Designing a minibinder against a Herbaspirillum DUF600 protein

The target is a DUF600 family protein from Herbaspirillum, or possibly one domain of it. Its site combines a helical stretch, bearing aromatic and acidic side chains, with neighbouring loops.

Target sequence: MDSNFHIDNEKIYEEVFNILAELAVEPWDYLQVSGAILNKNLSEVMTIQGSSEGRIEDIPIGWKIFDIQDLVIHLRKMFLESTGQRIWGFKFDFFKSGKFTAQFDYEKPINFDEEDDFIN

Starting binder, a helical protein of 69 residues: MDWEVFRELSKVLSGEQMRELFKELAEAGSEEEAEEILARRLEGASPEEIERLKKMFPALMALVRELAQ

Here is the predicted structure of the unmutated complex.
Amino acid sequence: MDSNFHIDNEKIYEEVFNILAELAVEPWDYLQVSGAILNKNLSEVMTIQGSSEGRIEDIPIGWKIFDIQDLVIHLRKMFLESTGQRIWGFKFDFFKSGKFTAQFDYEKPINFDEEDDFIN
Amino acid sequence: MDWEVFRELSKVLSGEQMRELFKELAEAGSEEEAEEILARRLEGASPEEIERLKKMFPALMALVRELAQ
């Protein structure tokens, strides 16, 4: 994680974790959320939990999808303001050990034909 | 989840308005009542947007039921 994002980004990641952990059913070894970040909404969001047995199950996110969307769109704003780069995708992994990883996609999805709101 | 419906609604409604719409649709007692709720929430949208979203009504209701589980 880039050091110039760590304070503000950590609050967002913690809130995302809290939502997933509240809805996940123990036991789990990791929680994961991923998706595309479009102009005004997320798309293709997947929320899963994995176990030491290798089982992967969906987390039934329900109404919390709207909270996840707000958090991730806020994160996009922070990236744009801090680095000038727009994120188009994300994947967060939260491990029971306390380890956290985040991956970002900086390329517009091929199947998204609407204009990028932040070009120029 | 049907993300096309989510995307099309986000063009005309804020996230808070979408949350309110989805909860109302989940509580509707009939398909007719749900269509009426949708029509009221889309009153500010263009006729073209309204027509497009009405064609998506079955997918919208499936999404609402999935979220309400």

Initially, binder helix 1 sets W3 against target L42 through V45 and I65, and F6 against N41, F66 and Q69. Helix 2 covers target W63 and F66, and helix 4 adds L67 beside W63. All structures and outcomes here are computed, with each effect inferred by comparing predicted interfaces rather than measured. Each trial alters the best design so far, called the parent.

In trial 1, the M1L+R19P+L67F variant is predicted to be a far weaker binder than the parent. Binder R19 originally lies against target F66 and forms a salt bridge with D67, while L67 meets G62, W63 and I65. The variant cannot be placed reliably. Proline removes the charge and tends to disrupt helices, but any of the substitutions could contribute.

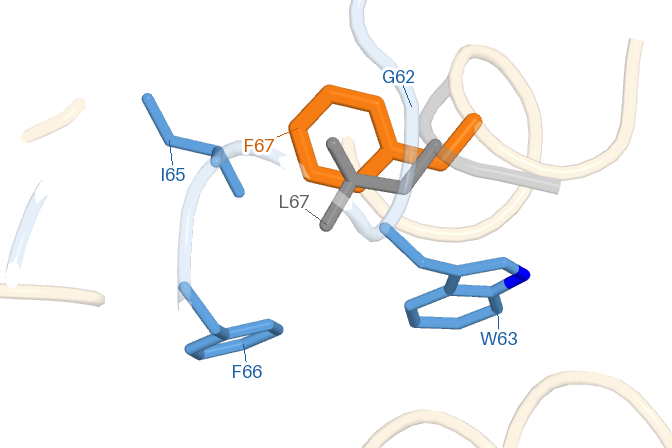
Binder L67F overlaid on the parent's pose near target G62, W63, I65 and F66, with the old side chain gray, the new one orange and target residues blue. The close-ups each come from a single predicted structure, whose polar contacts are dashed; the discussion ignores those that don't recur across predictions.

Trial 2 is S10T+R19N+L67F, and in silico its affinity falls far below the parent's. Its binding geometry is uncertain. Binder S10 has a hydrogen bond to target N41 that branching might disturb, asparagine cannot replace the R19 salt bridge, and phenylalanine may crowd position 67. These effects cannot be separated.

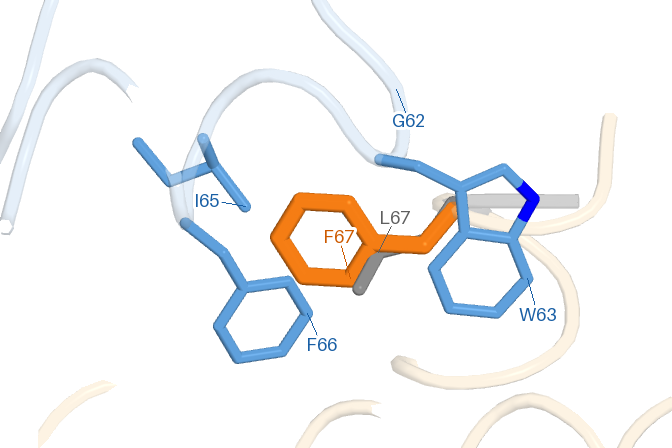
Binder L67F overlaid on the parent's pose beside target G62, W63, I65 and F66.

In trial 3, the F6N variant shows reduced predicted binding. The parent's ring lies among target N41, F66 and Q69, whereas the variant finds no dependable placement. A small polar amide probably cannot replace that broad aromatic surface.

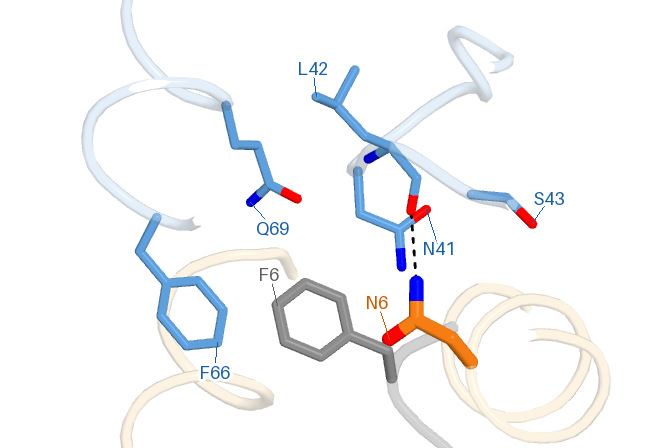
Binder F6N with target N41, L42, S43, F66 and Q69.

After R7A+G15A+A68I, in trial 4, the modelled binder holds the target about as tightly as the parent does. Binder position 7 trades target F112 and salt bridges with D113 and E114 for contact with F118. Position 15 loses a glancing touch on F66, and position 68 still just grazes W63. Elsewhere, binder K11 loses its salt bridge while the S10 backbone gains a hydrogen bond to target K40. Gains may offset losses, and the parent stays.

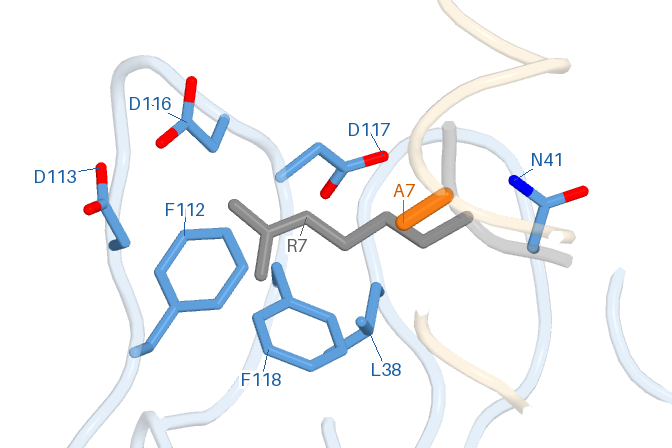
Binder R7A with target residues including F112, D113 and F118.

In trial 5, F6Q+L67S+A68V presumably makes the binder far inferior to the parent in binding. No trustworthy complex emerges. Polar groups replace both the binder's ring beside target F66 and its leucine beside W63 and I65, plausibly stripping away hydrophobic contact, though no substitution is isolated.

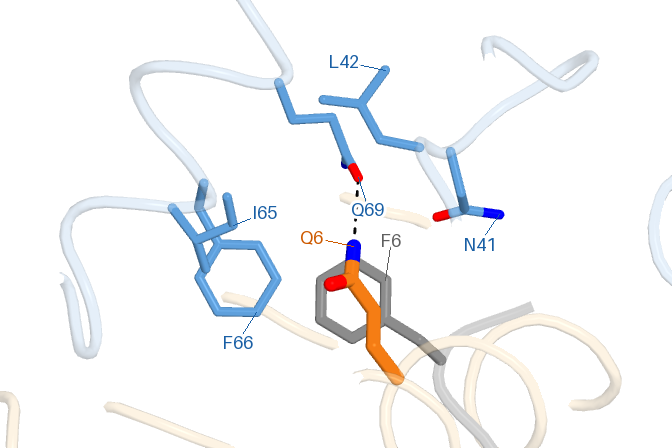
Binder F6Q with target N41, L42, I65, F66 and Q69.

In trial 6, W3L+I50R+A62R is predicted to reduce affinity greatly relative to the parent. The variant's position on the target is unresolved. Leucine offers less surface than binder W3 spreads across the target loop and I65. Binder I50 and A62 make no lasting target contact, so arginines there might instead disturb the fold.

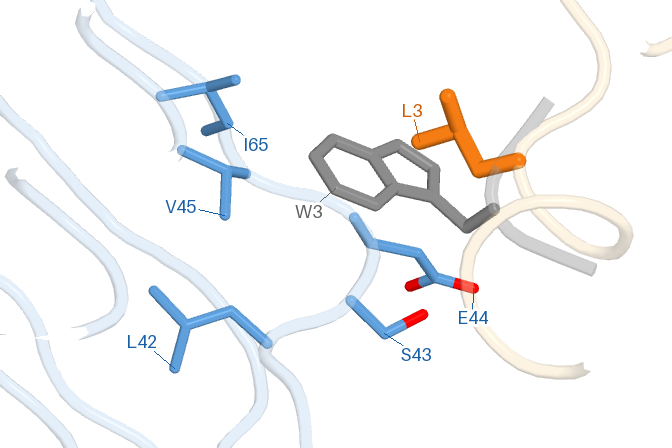
Binder W3L overlaid on the parent's pose against target L42, S43, E44, V45 and I65.

In trial 7, the L67V variant is a far stronger predicted binder than the parent. Leucine reaches target G62, W63 and I65, but valine keeps only W63, and binder S10 loses its hydrogen bond to N41. Lost contacts do not explain a gain; perhaps the shorter side chain lets the helices seat more comfortably. This variant becomes the parent.

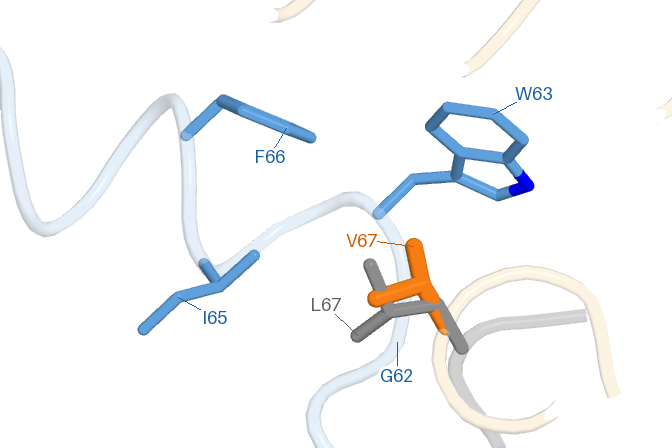
Binder L67V beside target G62, W63, I65 and F66.

Trial 8 is S46R, whose affinity declines in silico relative to the parent. Neither residue at this binder loop position engages the target persistently, yet binder R7 loses contact with target F112 and its salt bridge with E114. The effect appears to be indirect.

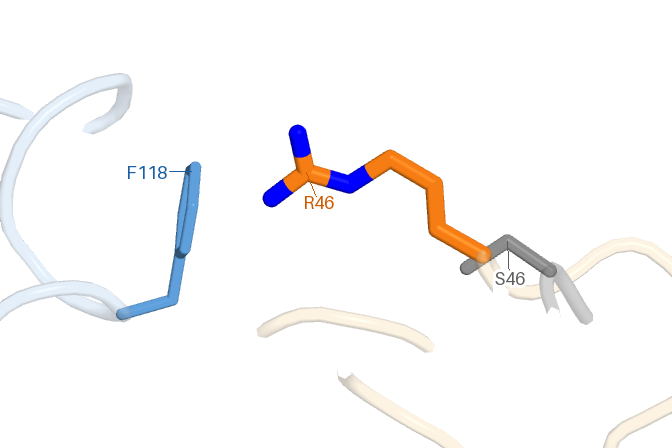
Binder S46R with target F118.

In trial 9, the F6L variant shows sharply reduced predicted binding. The ring's contacts with target N41, F66 and Q69 give way to an uncertain arrangement. Leucine is hydrophobic, so together with F6N this suggests that the position needs the ring's size or flat shape.

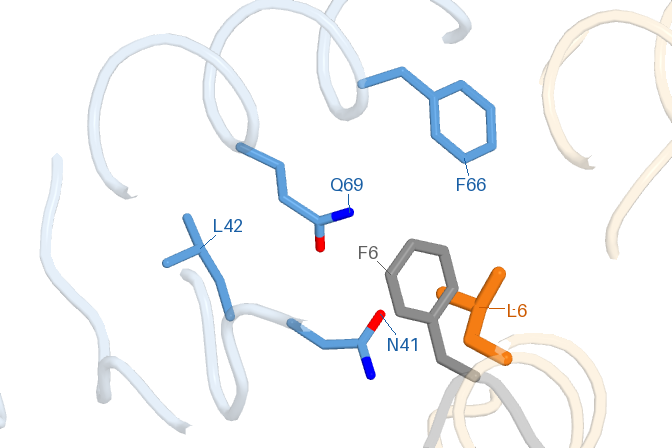
Binder F6L with target N41, L42, F66 and Q69.

After S10A+S14T+K23W, in trial 10, the binder is expected to hold the target more tightly than the parent does. Binder A10 keeps the contact with target N41, and T14, like serine, makes no sustained contact. W23 rests against target W63, which lysine only brushed. Binder M1 now reaches I65, while R7 gains a hydrogen bond to S43 and gives up D113 and E114; W3 loses L42. Pairing two tryptophans is an attractive explanation, but no substitution is tested alone. All three are carried forward.

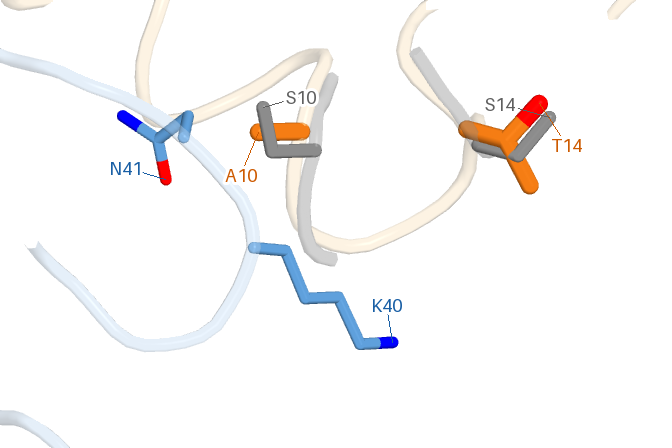
Binder S10A and S14T with target K40 and N41.

Trial 11 applies S46R to this new parent, and it presumably makes binding far inferior. Arginine just skims target F118, where serine made no regular contact, and binder R7 again loses F112. The recurrence suggests an indirect disturbance near R7, although this hardly explains the size of the drop.

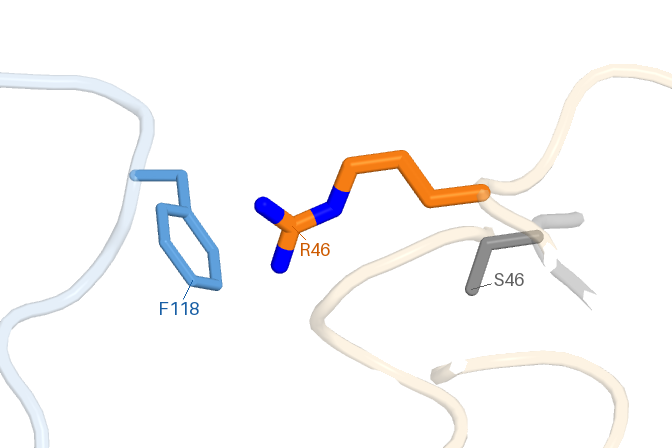
Binder S46R with target F118.

In trial 12, R7Q+K11E+V67A is predicted to lower affinity greatly compared with the parent. The complex is poorly defined. Binder R7 had been touching target L38 and F112, hydrogen bonding to S43 and pairing with E44, a salt bridge glutamine cannot make. K11E adds negative charge facing an acidic target, and alanine offers W63 less surface than valine. Each could matter.

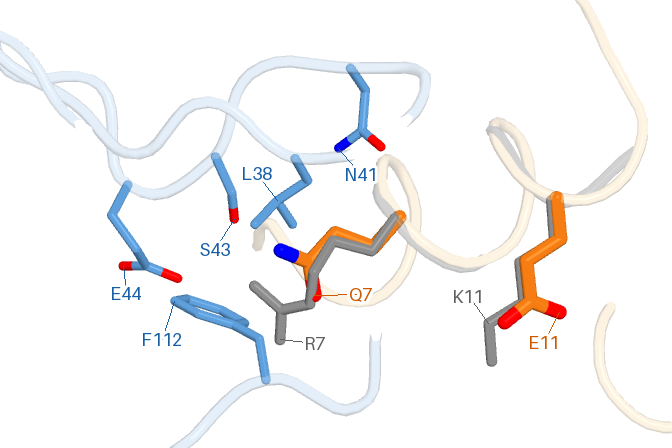
Binder R7Q and K11E overlaid on the parent's pose near target L38, N41, S43, E44 and F112.

In trial 13, the I37V variant is computed to be a much weaker binder than the parent. This helix 3 position makes no stable target contact with either residue, and the only contact lost is binder M1 with target I65. That explains little; removing a carbon may loosen the binder's own core.

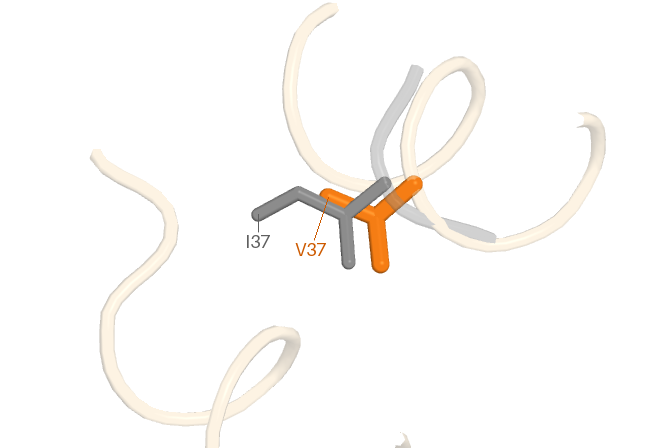
Binder I37V, with no target residue close enough to be drawn.

Trial 14 is I37V+S46R+L53I, and in silico its affinity drops steeply from the parent's. None of these positions engages the target, but the interface shifts. Binder W3 loses target I65, and F6 loses F66 and Q69. Meanwhile K11 gains a salt bridge to D113, and the binder backbone forms hydrogen bonds to K40 and N41. These polar gains apparently cannot repay the lost aromatic contacts.

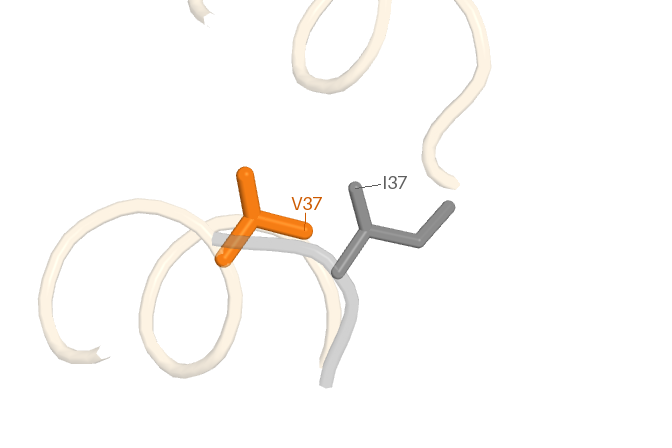
Binder I37V, with no target residue near enough to appear.

In trial 15, the R19L variant shows greatly reduced predicted binding. The parent's arginine lies along target F66 and forms salt bridges with D67 and D70; the variant has no reliable placement. Leucine keeps hydrophobic bulk and suits a helix, so the missing charge and reach are the likely cause, consistent with the earlier proline and asparagine variants.

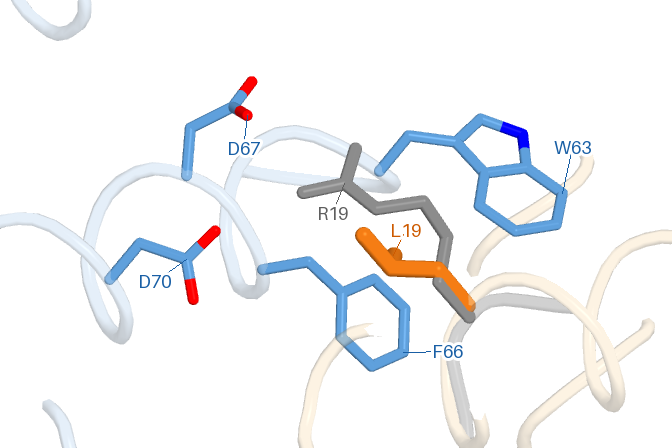
Binder R19L overlaid on the parent's pose beside target W63, F66, D67 and D70.

After M1S+V67I+A68L, in trial 16, the modelled binder holds the target far more loosely than the parent does. Its orientation is uncertain. Serine shortens the binder side chain that reaches target I65, while both residues touching W63 from helix 4 grow. Crowding would fit the earlier result with L67V, but remains unproven.

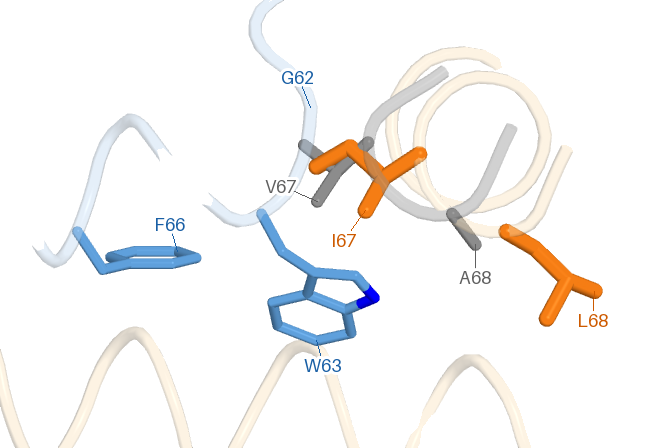
Binder V67I and A68L beside target G62, W63 and F66.

In trial 17, G15N+F22M+A26L presumably leaves the binder much inferior to the parent in binding. No dependable complex is obtained. Methionine removes the binder ring that spans target W63 and F66. The other substitutions add bulk where G15 skims F66 and Q69 and where A26 skims W63. Lost aromatic contact and crowding are both plausible.

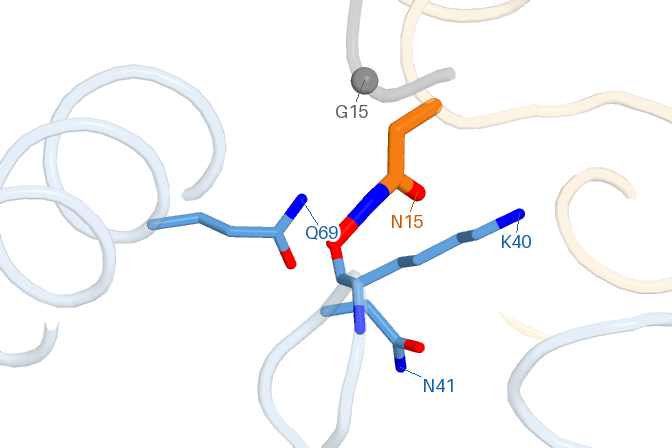
Binder G15N with target K40, N41 and Q69.

The best design overall is the trial 10 variant, carrying S10A+S14T+K23W+L67V. Its interface is modelled with confidence, and it is predicted to bind far better than the starting design.

Final sequence: MDWEVFRELAKVLTGEQMRELFWELAEAGSEEEAEEILARRLEGASPEEIERLKKMFPALMALVREVAQ

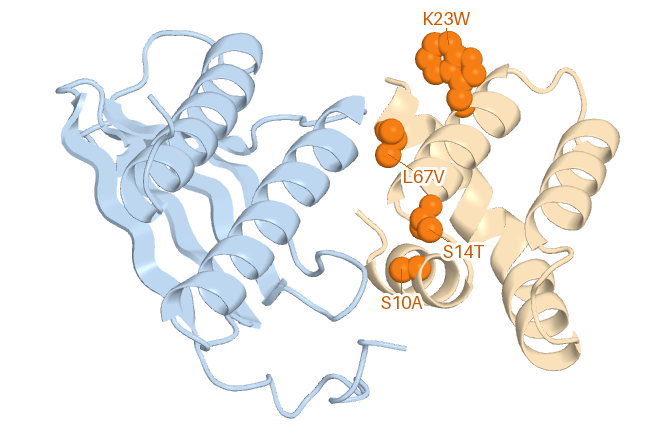
The final complex, with the target pale blue, the binder pale orange and side chains that differ from the start shown as orange spheres.

The predictions favor a binder that surrounds target W63 and F66 with well-fitted hydrophobic groups. The clearest evidence supports phenylalanine at binder position 6 beside F66, arginine at 19 reaching D67 and D70, and valine rather than leucine at 67 beside W63. Support is less direct for F22, M18 and W23 over the same aromatic patch, and for A68 next to W63. Along the target loops, the favored design keeps W3 across S43 through V45, a small A10 at N41, and R7 at S43, E44 and F112, although position 7 tolerates alanine in one earlier combination.

The predictions disfavor replacing the ring at 6 with a smaller side chain, removing the charge at 19 and, less certainly, adding bulk at 67. They also disfavor I37V and S46R, so positions away from the interface should not be assumed free to change.